The starting design is a nanobody (VHH) set against the ribonuclease VapC from Chloroflexota. The structures and binding effects described here are all inferred by computation, not observed in experiments.

Target sequence: MKSLLDTDTCVFWLRGSASVRNHLEAVDLESVAVSVVTLAELRYGADCSTCPEDNHQAIDNFVNGITILDTDSEVARSFGEIKARLRKEGKLIEDFDLLIAATAQVHNLCLVTNNVKHFNRIDDLRLENWVTK

Starting nanobody sequence: QVKLEESGGGLVQAGRSLRLSCAASEHTSGVIRMGWFRQAPGKERESVAVISLGRGTTSYADSVKGRFTISRDNAKKTLYLQMNSLKPEDTAVYYCAANVAFRDEFDSWGQGTQVTVSS

The predicted pose of the binder on its target:
Amino acid sequence: MKSLLDTDTCVFWLRGSASVRNHLEAVDLESVAVSVVTLAELRYGADCSTCPEDNHQAIDNFVNGITILDTDSEVARSFGEIKARLRKEGKLIEDFDLLIAATAQVHNLCLVTNNVKHFNRIDDLRLENWVTK
Amino acid sequence: QVKLEESGGGLVQAGRSLRLSCAASEHTSGVIRMGWFRQAPGKERESVAVISLGRGTTSYADSVKGRFTISRDNAKKTLYLQMNSLKPEDTAVYYCAANVAFRDEFDSWGQGTQVTVSS
């Protein structure tokens, strides 16, 4: 397992981004994961839409074959460490983003995001952007 | 943006049939619904038929139920509208439209094709 897709990358894929699709097709699906936090954000987005059932089905099809990583005790510890450091430096980001970053660190994964400026605040976090090309 | 191209419109006698086609570009991978809409002279654009691509469910305007059938050929990426028992009030420009996931409205539209039903 090599890559953790954040929420914005998943939305680009769901909306039909050729760039994200091409990257995903070039890797083994067993090497790709999403956080349960990302899944929660996608489910919320589907329930806010005018066609929830269609969007939920799109999410189901997307995550089929992709590993979903839970927020466990190790992720919680990493979250606290990252958040405390960023608070001290005046560089806080949103808690859901911190949980996603902590999940990537605990599992030694590269975080795939289009929001590189956001996540660059976290030292030792490997980042890729599949949207730019 | 999904590129859509309608065909199959024309002049037809009341009681006869027409089949409209809508070819979609290779950029359909995010589309969750497709539909046919129509606009008669002096009227607002109205929904005619909608199909969910993932769920396969369909919906129709009351005025066309039992006469029109929406379908899709996934292999050819083509949307169809079979229009049977045509009436003069079906005269309109017919538009193909697509709705992409996590967008709340049909935001991709074809150029339209004229259907004229004569008495």

Residues are numbered sequentially along each chain, not by an antibody scheme. The binder's CDR3 reaches between target helices, with F102 lying among L14, L42, G45, A46, N55 and I59. The binder's CDR1 and CDR2 gather around the target's D54, and its S29 reaches the target's R21. This is the first working design, and each variant is built from and compared with the working design of the moment.

What do N99V and D104G do in CDR3? The binder's N99 grazes the target's C51, and D104 makes a backbone hydrogen bond to the target's T50.

Result: Predicted binding is reduced. Both contacts persist and the binder's R33 gains a salt bridge to the target's D54, but F102 leaves the target's L42. Glycine may loosen the loop, though the two replacements cannot be judged separately.

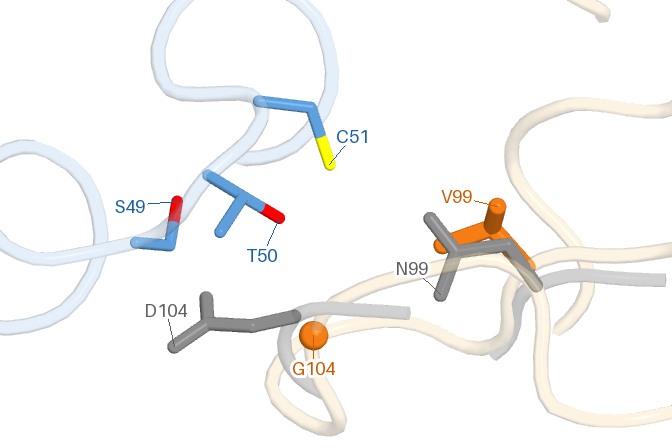
N99V and D104G beside the target's S49, T50 and C51, with old side chains gray, new ones orange and target residues blue. These views use one predicted model apiece and draw its polar contacts as dashes; the text counts only contacts that most of the models share.

How does CDR1 respond to S29A and R33D? The binder's S29 hydrogen-bonds to the target's R21, while R33 rests against the target's C51 and D54.

Result: The variant is far less likely to bind, by the model, which cannot place it reliably. Alanine has no hydroxyl to offer R21, and aspartate would bring negative charge near D54. Either could contribute.

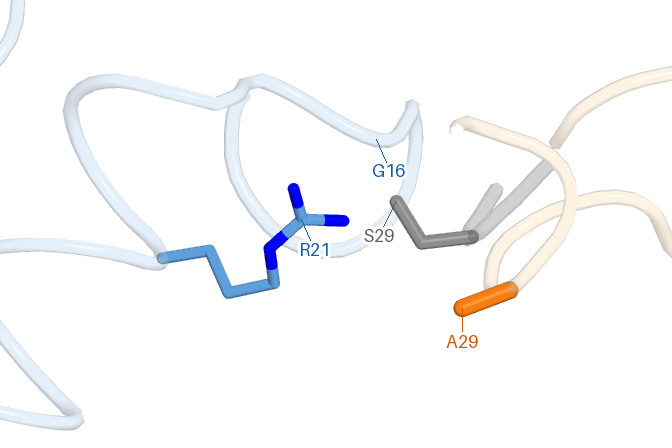
S29A laid onto the working design's pose, with the target's G16 and R21.

What happens with R33M and F102L? The binder's R33 meets the target's C51 and D54, and F102 fills the site between helices.

Result: The modelled interface deteriorates. M33 keeps only C51, and the binder's R55 loses its salt bridge to D54. L102 picks up the target's V11 but gives up L14, L42 and I59. Neighbouring residues gain contacts, which seemingly do not make up for the lost charge and smaller side chain.

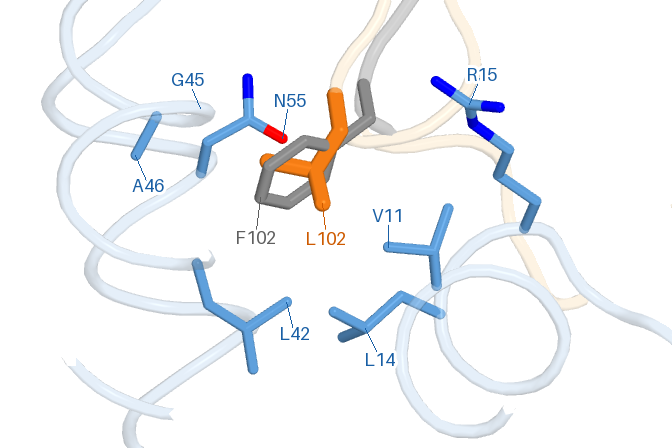
F102L among the target's V11, L14, R15, L42, G45, A46 and N55.

How does I32F fare? The binder's I32, in CDR1, leans on the target's D54.

Result: This replacement is predicted to be deleterious. The ring extends to the target's Q57 and A58, but the binder's R33 and R55 lose their contact and salt bridge with D54, respectively, and A101 leaves the target's L14. The added bulk probably displaces its neighbours.

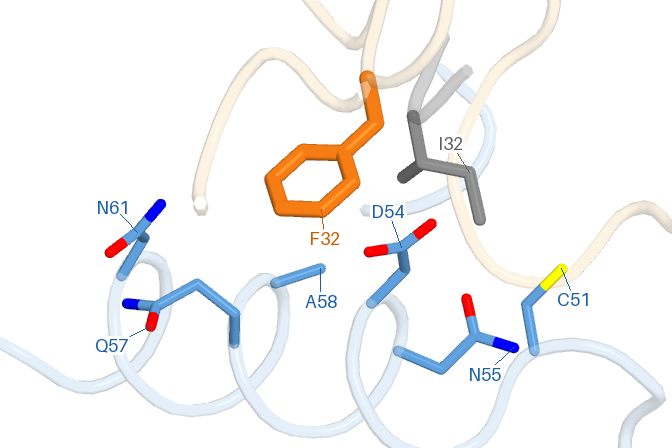
I32F with the target's C51, D54, N55, Q57, A58 and N61.

What follows from I32Y with A101E? The binder's I32 touches the target's D54, and A101, in CDR3, touches L14.

Result: Predicted binding is sharply reduced, and no dependable pose emerges. Tyrosine may crowd its neighbours as phenylalanine seems to, while glutamate would put a charge against a hydrophobic leucine.

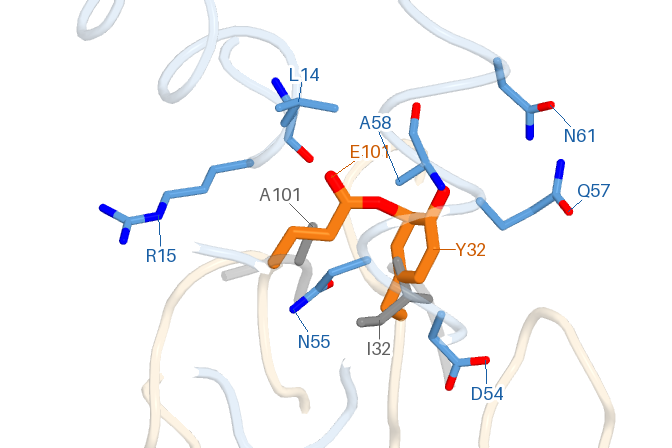
I32Y and A101E with the target's L14, R15, D54, N55, Q57, A58 and N61.

What is the effect of G30D and F102M? The binder's G30, in CDR1, only brushes the target's L14, R15 and G16, whereas F102 is well surrounded.

Result: The pair is expected to reduce affinity. D30 settles against R15 and G16, but M102 loses the target's L42, A46 and I59. As with leucine, a nonaromatic side chain may fill this site less well, although neither is tested alone.

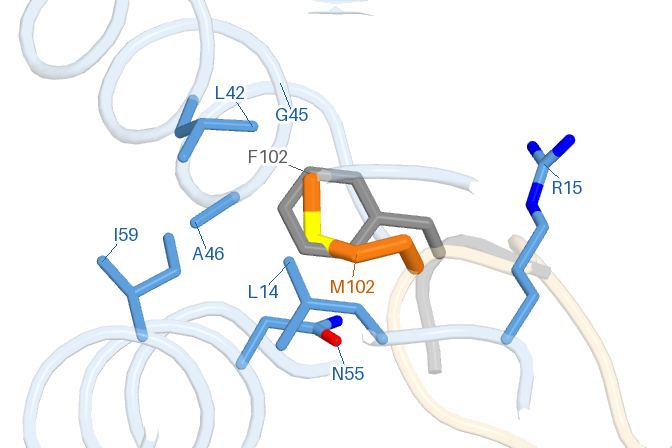
F102M among the target's L14, R15, L42, G45, A46, N55 and I59.

What does R33P do? The binder's R33 lies against the target's C51 and D54.

Result: The replacement is predicted to be strongly deleterious, leaving the model unsure how the chains meet. Proline removes a long, positive side chain and constrains the backbone, and both may matter.

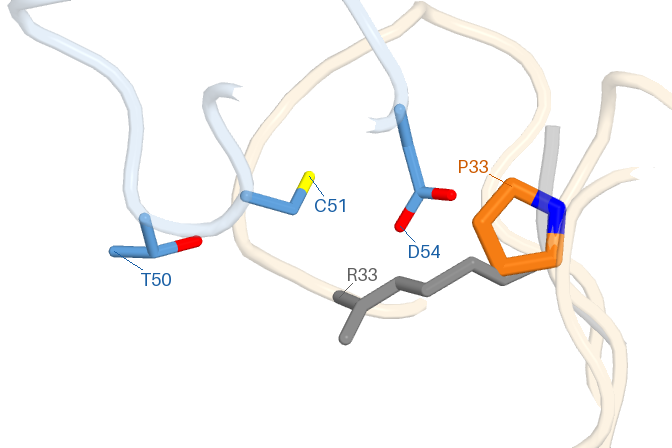
R33P laid onto the working design's pose, with the target's T50, C51 and D54.

How do I32T and S52H behave together? Both binder positions meet the target's D54, I32 by packing and S52, in CDR2, by a hydrogen bond.

Result: The modelled interface deteriorates greatly. H52 keeps the hydrogen bond and presses against D54, but T32 only skims D54 and A58, and the binder's R55 loses its salt bridge. The cluster around D54 appears sensitive to side-chain size and shape.

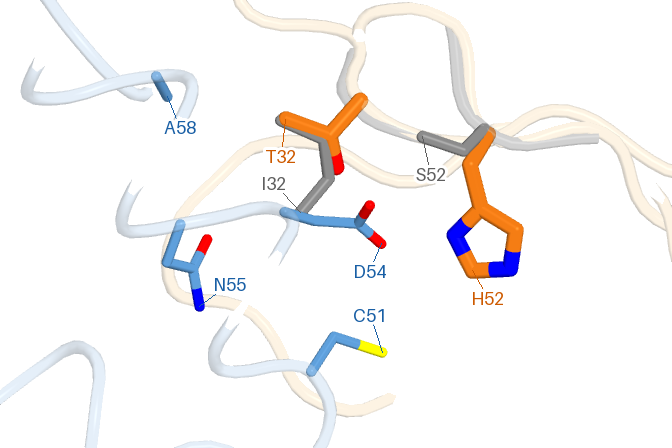
I32T and S52H with the target's C51, D54, N55 and A58.

What comes of S29N? The binder's S29 contacts and hydrogen-bonds to the target's R21.

Result: By the model, this variant is less likely to bind. N29 keeps that bond, touches the target's W13 and hydrogen-bonds to its backbone. However, the binder's R33 leaves the target's C51 and F102 leaves L42, so the local gain may come at the cost of the wider fit.

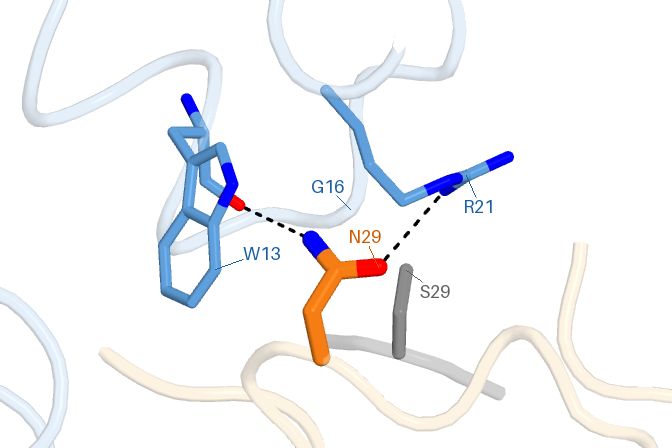
S29N with the target's W13, G16 and R21.

What does R103D change? The binder's R103, in CDR3, sits close to the target's R15, which is also positive.

Result: Predicted binding is improved, and this variant becomes the working design. D103 forms a salt bridge with R15, so the likely reason is that repulsion has become attraction.

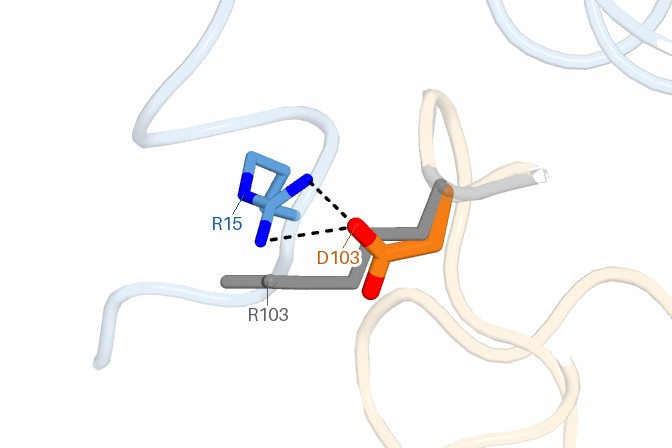
R103D beside the target's R15.

Where do G54L and D107N lead? Neither the binder's G54, in CDR2, nor its D107, in CDR3, has a lasting contact with the target.

Result: The pair is expected to enhance affinity, and both replacements join D103 in the working design. L54 lies against the target's Q57 and A58, while N107 stays out of contact. Leucine covering more of the helix is a plausible cause, but removing the charge at 107 could also contribute.

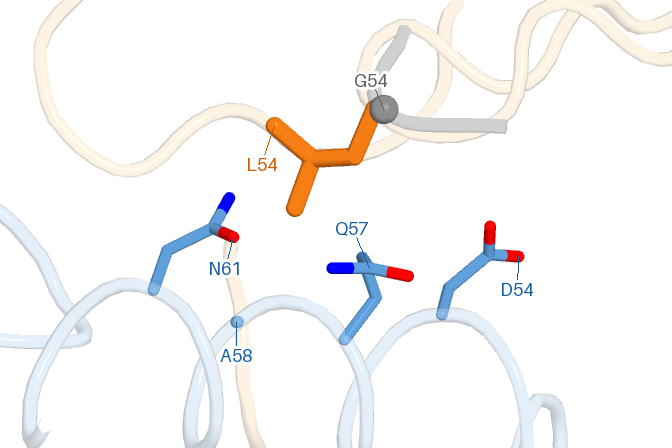
G54L with the target's D54, Q57, A58 and N61.

What do N99L and A101F bring? The binder's N99 grazes the target's C51, and A101 touches L14.

Result: The modelled interface improves, and both replacements are carried forward. F101 spans the target's L14, R15, N55, A58 and I59. It takes over L14, I59 and the backbone hydrogen bond to R15 from F102, and the binder's R33 gains a salt bridge to D54. L99 still only grazes C51, so the ring is the likelier source of the gain, though it is not isolated here.

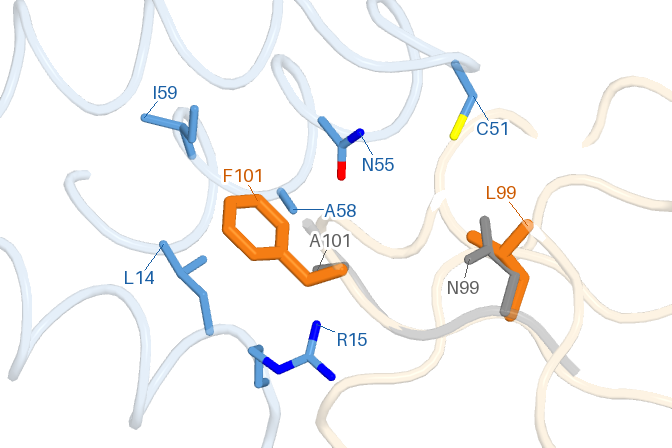
N99L and A101F with the target's L14, R15, C51, N55, A58 and I59.

How does CDR2 take S52M and R55F? The binder's S52 hydrogen-bonds to the target's D54, while R55 forms a salt bridge with it and touches E53 and Q57.

Result: The variant is much less likely to bind, by the model, and has no trustworthy placement. Two nonpolar side chains would probably leave this acidic patch short of partners.

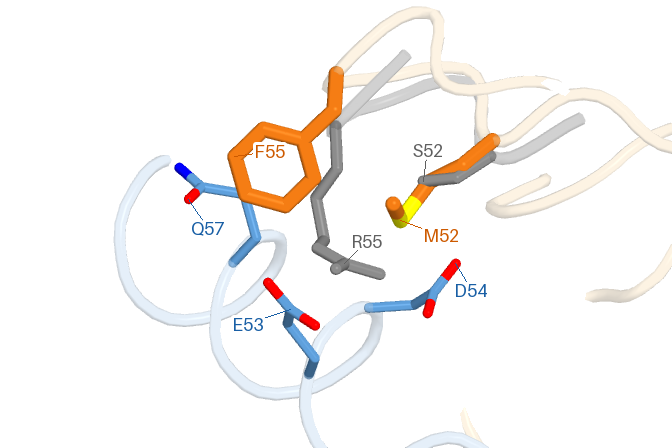
S52M and R55F with the target's E53, D54 and Q57.

What happens with F101P? The binder's F101 stretches from the target's L14 and R15 to N55, A58 and I59.

Result: This is predicted to be deleterious. P101 keeps L14, R15 and the backbone hydrogen bond but loses the rest, while F102 now touches the target's V11 and L14. This suggests that reaching both helices matters, although proline also stiffens the loop.

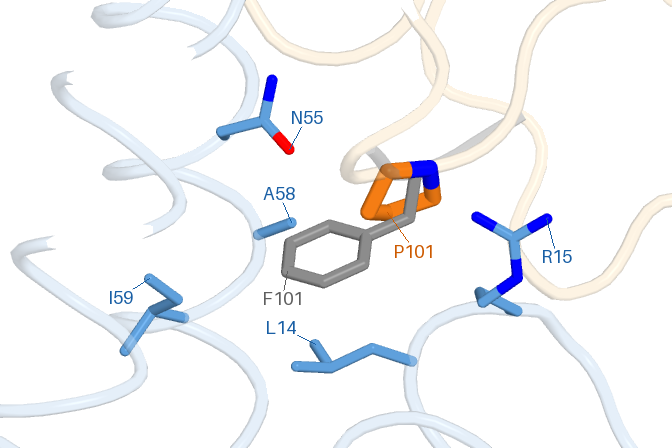
F101P with the target's L14, R15, N55, A58 and I59.

What is the effect of R55K with F101E? The binder's R55 touches the target's E53 and Q57 and pairs with D54, while F101 bridges the two helices.

Result: Predicted binding is greatly reduced. K55 retains only E53, losing the salt bridge despite its charge. E101 loses A58 and I59, and the binder's D104 loses its backbone bond to the target's T50. Lysine may lack arginine's geometry, and glutamate probably suits a partly hydrophobic site poorly.

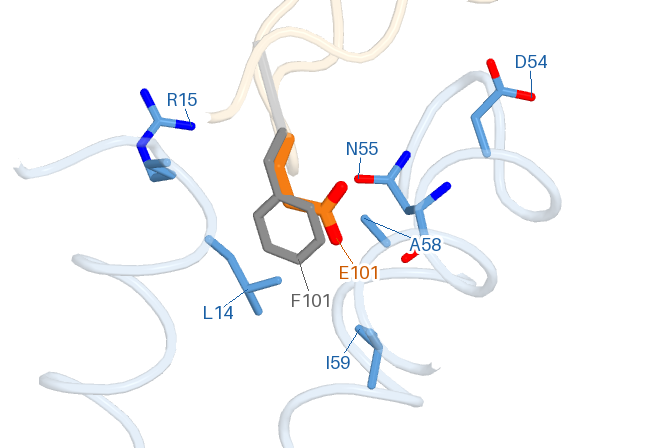
F101E with the target's L14, R15, D54, N55, A58 and I59.

The best design overall carries G54L, N99L, A101F, R103D and D107N. It is far more likely to bind than the start, by the model, and its interface is predicted with confidence.

Final nanobody sequence: QVKLEESGGGLVQAGRSLRLSCAASEHTSGVIRMGWFRQAPGKERESVAVISLLRGTTSYADSVKGRFTISRDNAKKTLYLQMNSLKPEDTAVYYCAALVFFDDEFNSWGQGTQVTVSS

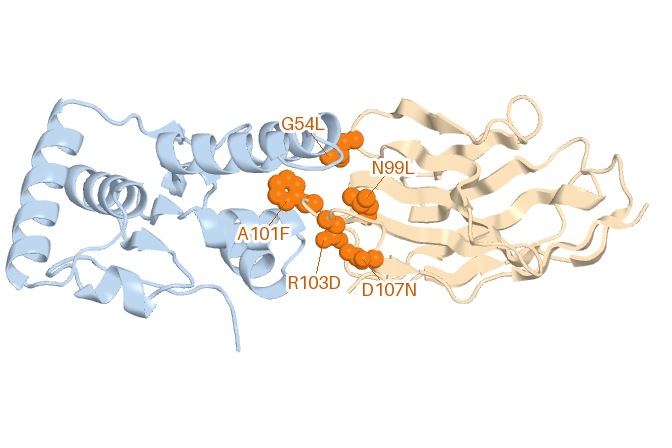
The whole final complex, with the target pale blue, the binder pale orange and side chains that differ from the start as orange spheres.

What does this target want from a binder? The predictions favor phenylalanines at binder positions 101 and 102, between the target's helices, and an acidic residue at 103 facing the target's R15. Around the target's D54, they favor arginines at 33 and 55, serine at 52 and isoleucine at 32. They also support serine at 29 near the target's R21, a retained backbone bond from 104 to T50 and, less certainly, leucine at 54 against Q57 and A58.

They disfavor positive charge beside R15, proline at 33 or 101 and an aromatic ring at 32. Variants with glutamate at 101 or a nonaromatic residue at 102 also fare worse, though always with a second replacement. Above all, the predictions warn against gaining a contact at the expense of the network around D54.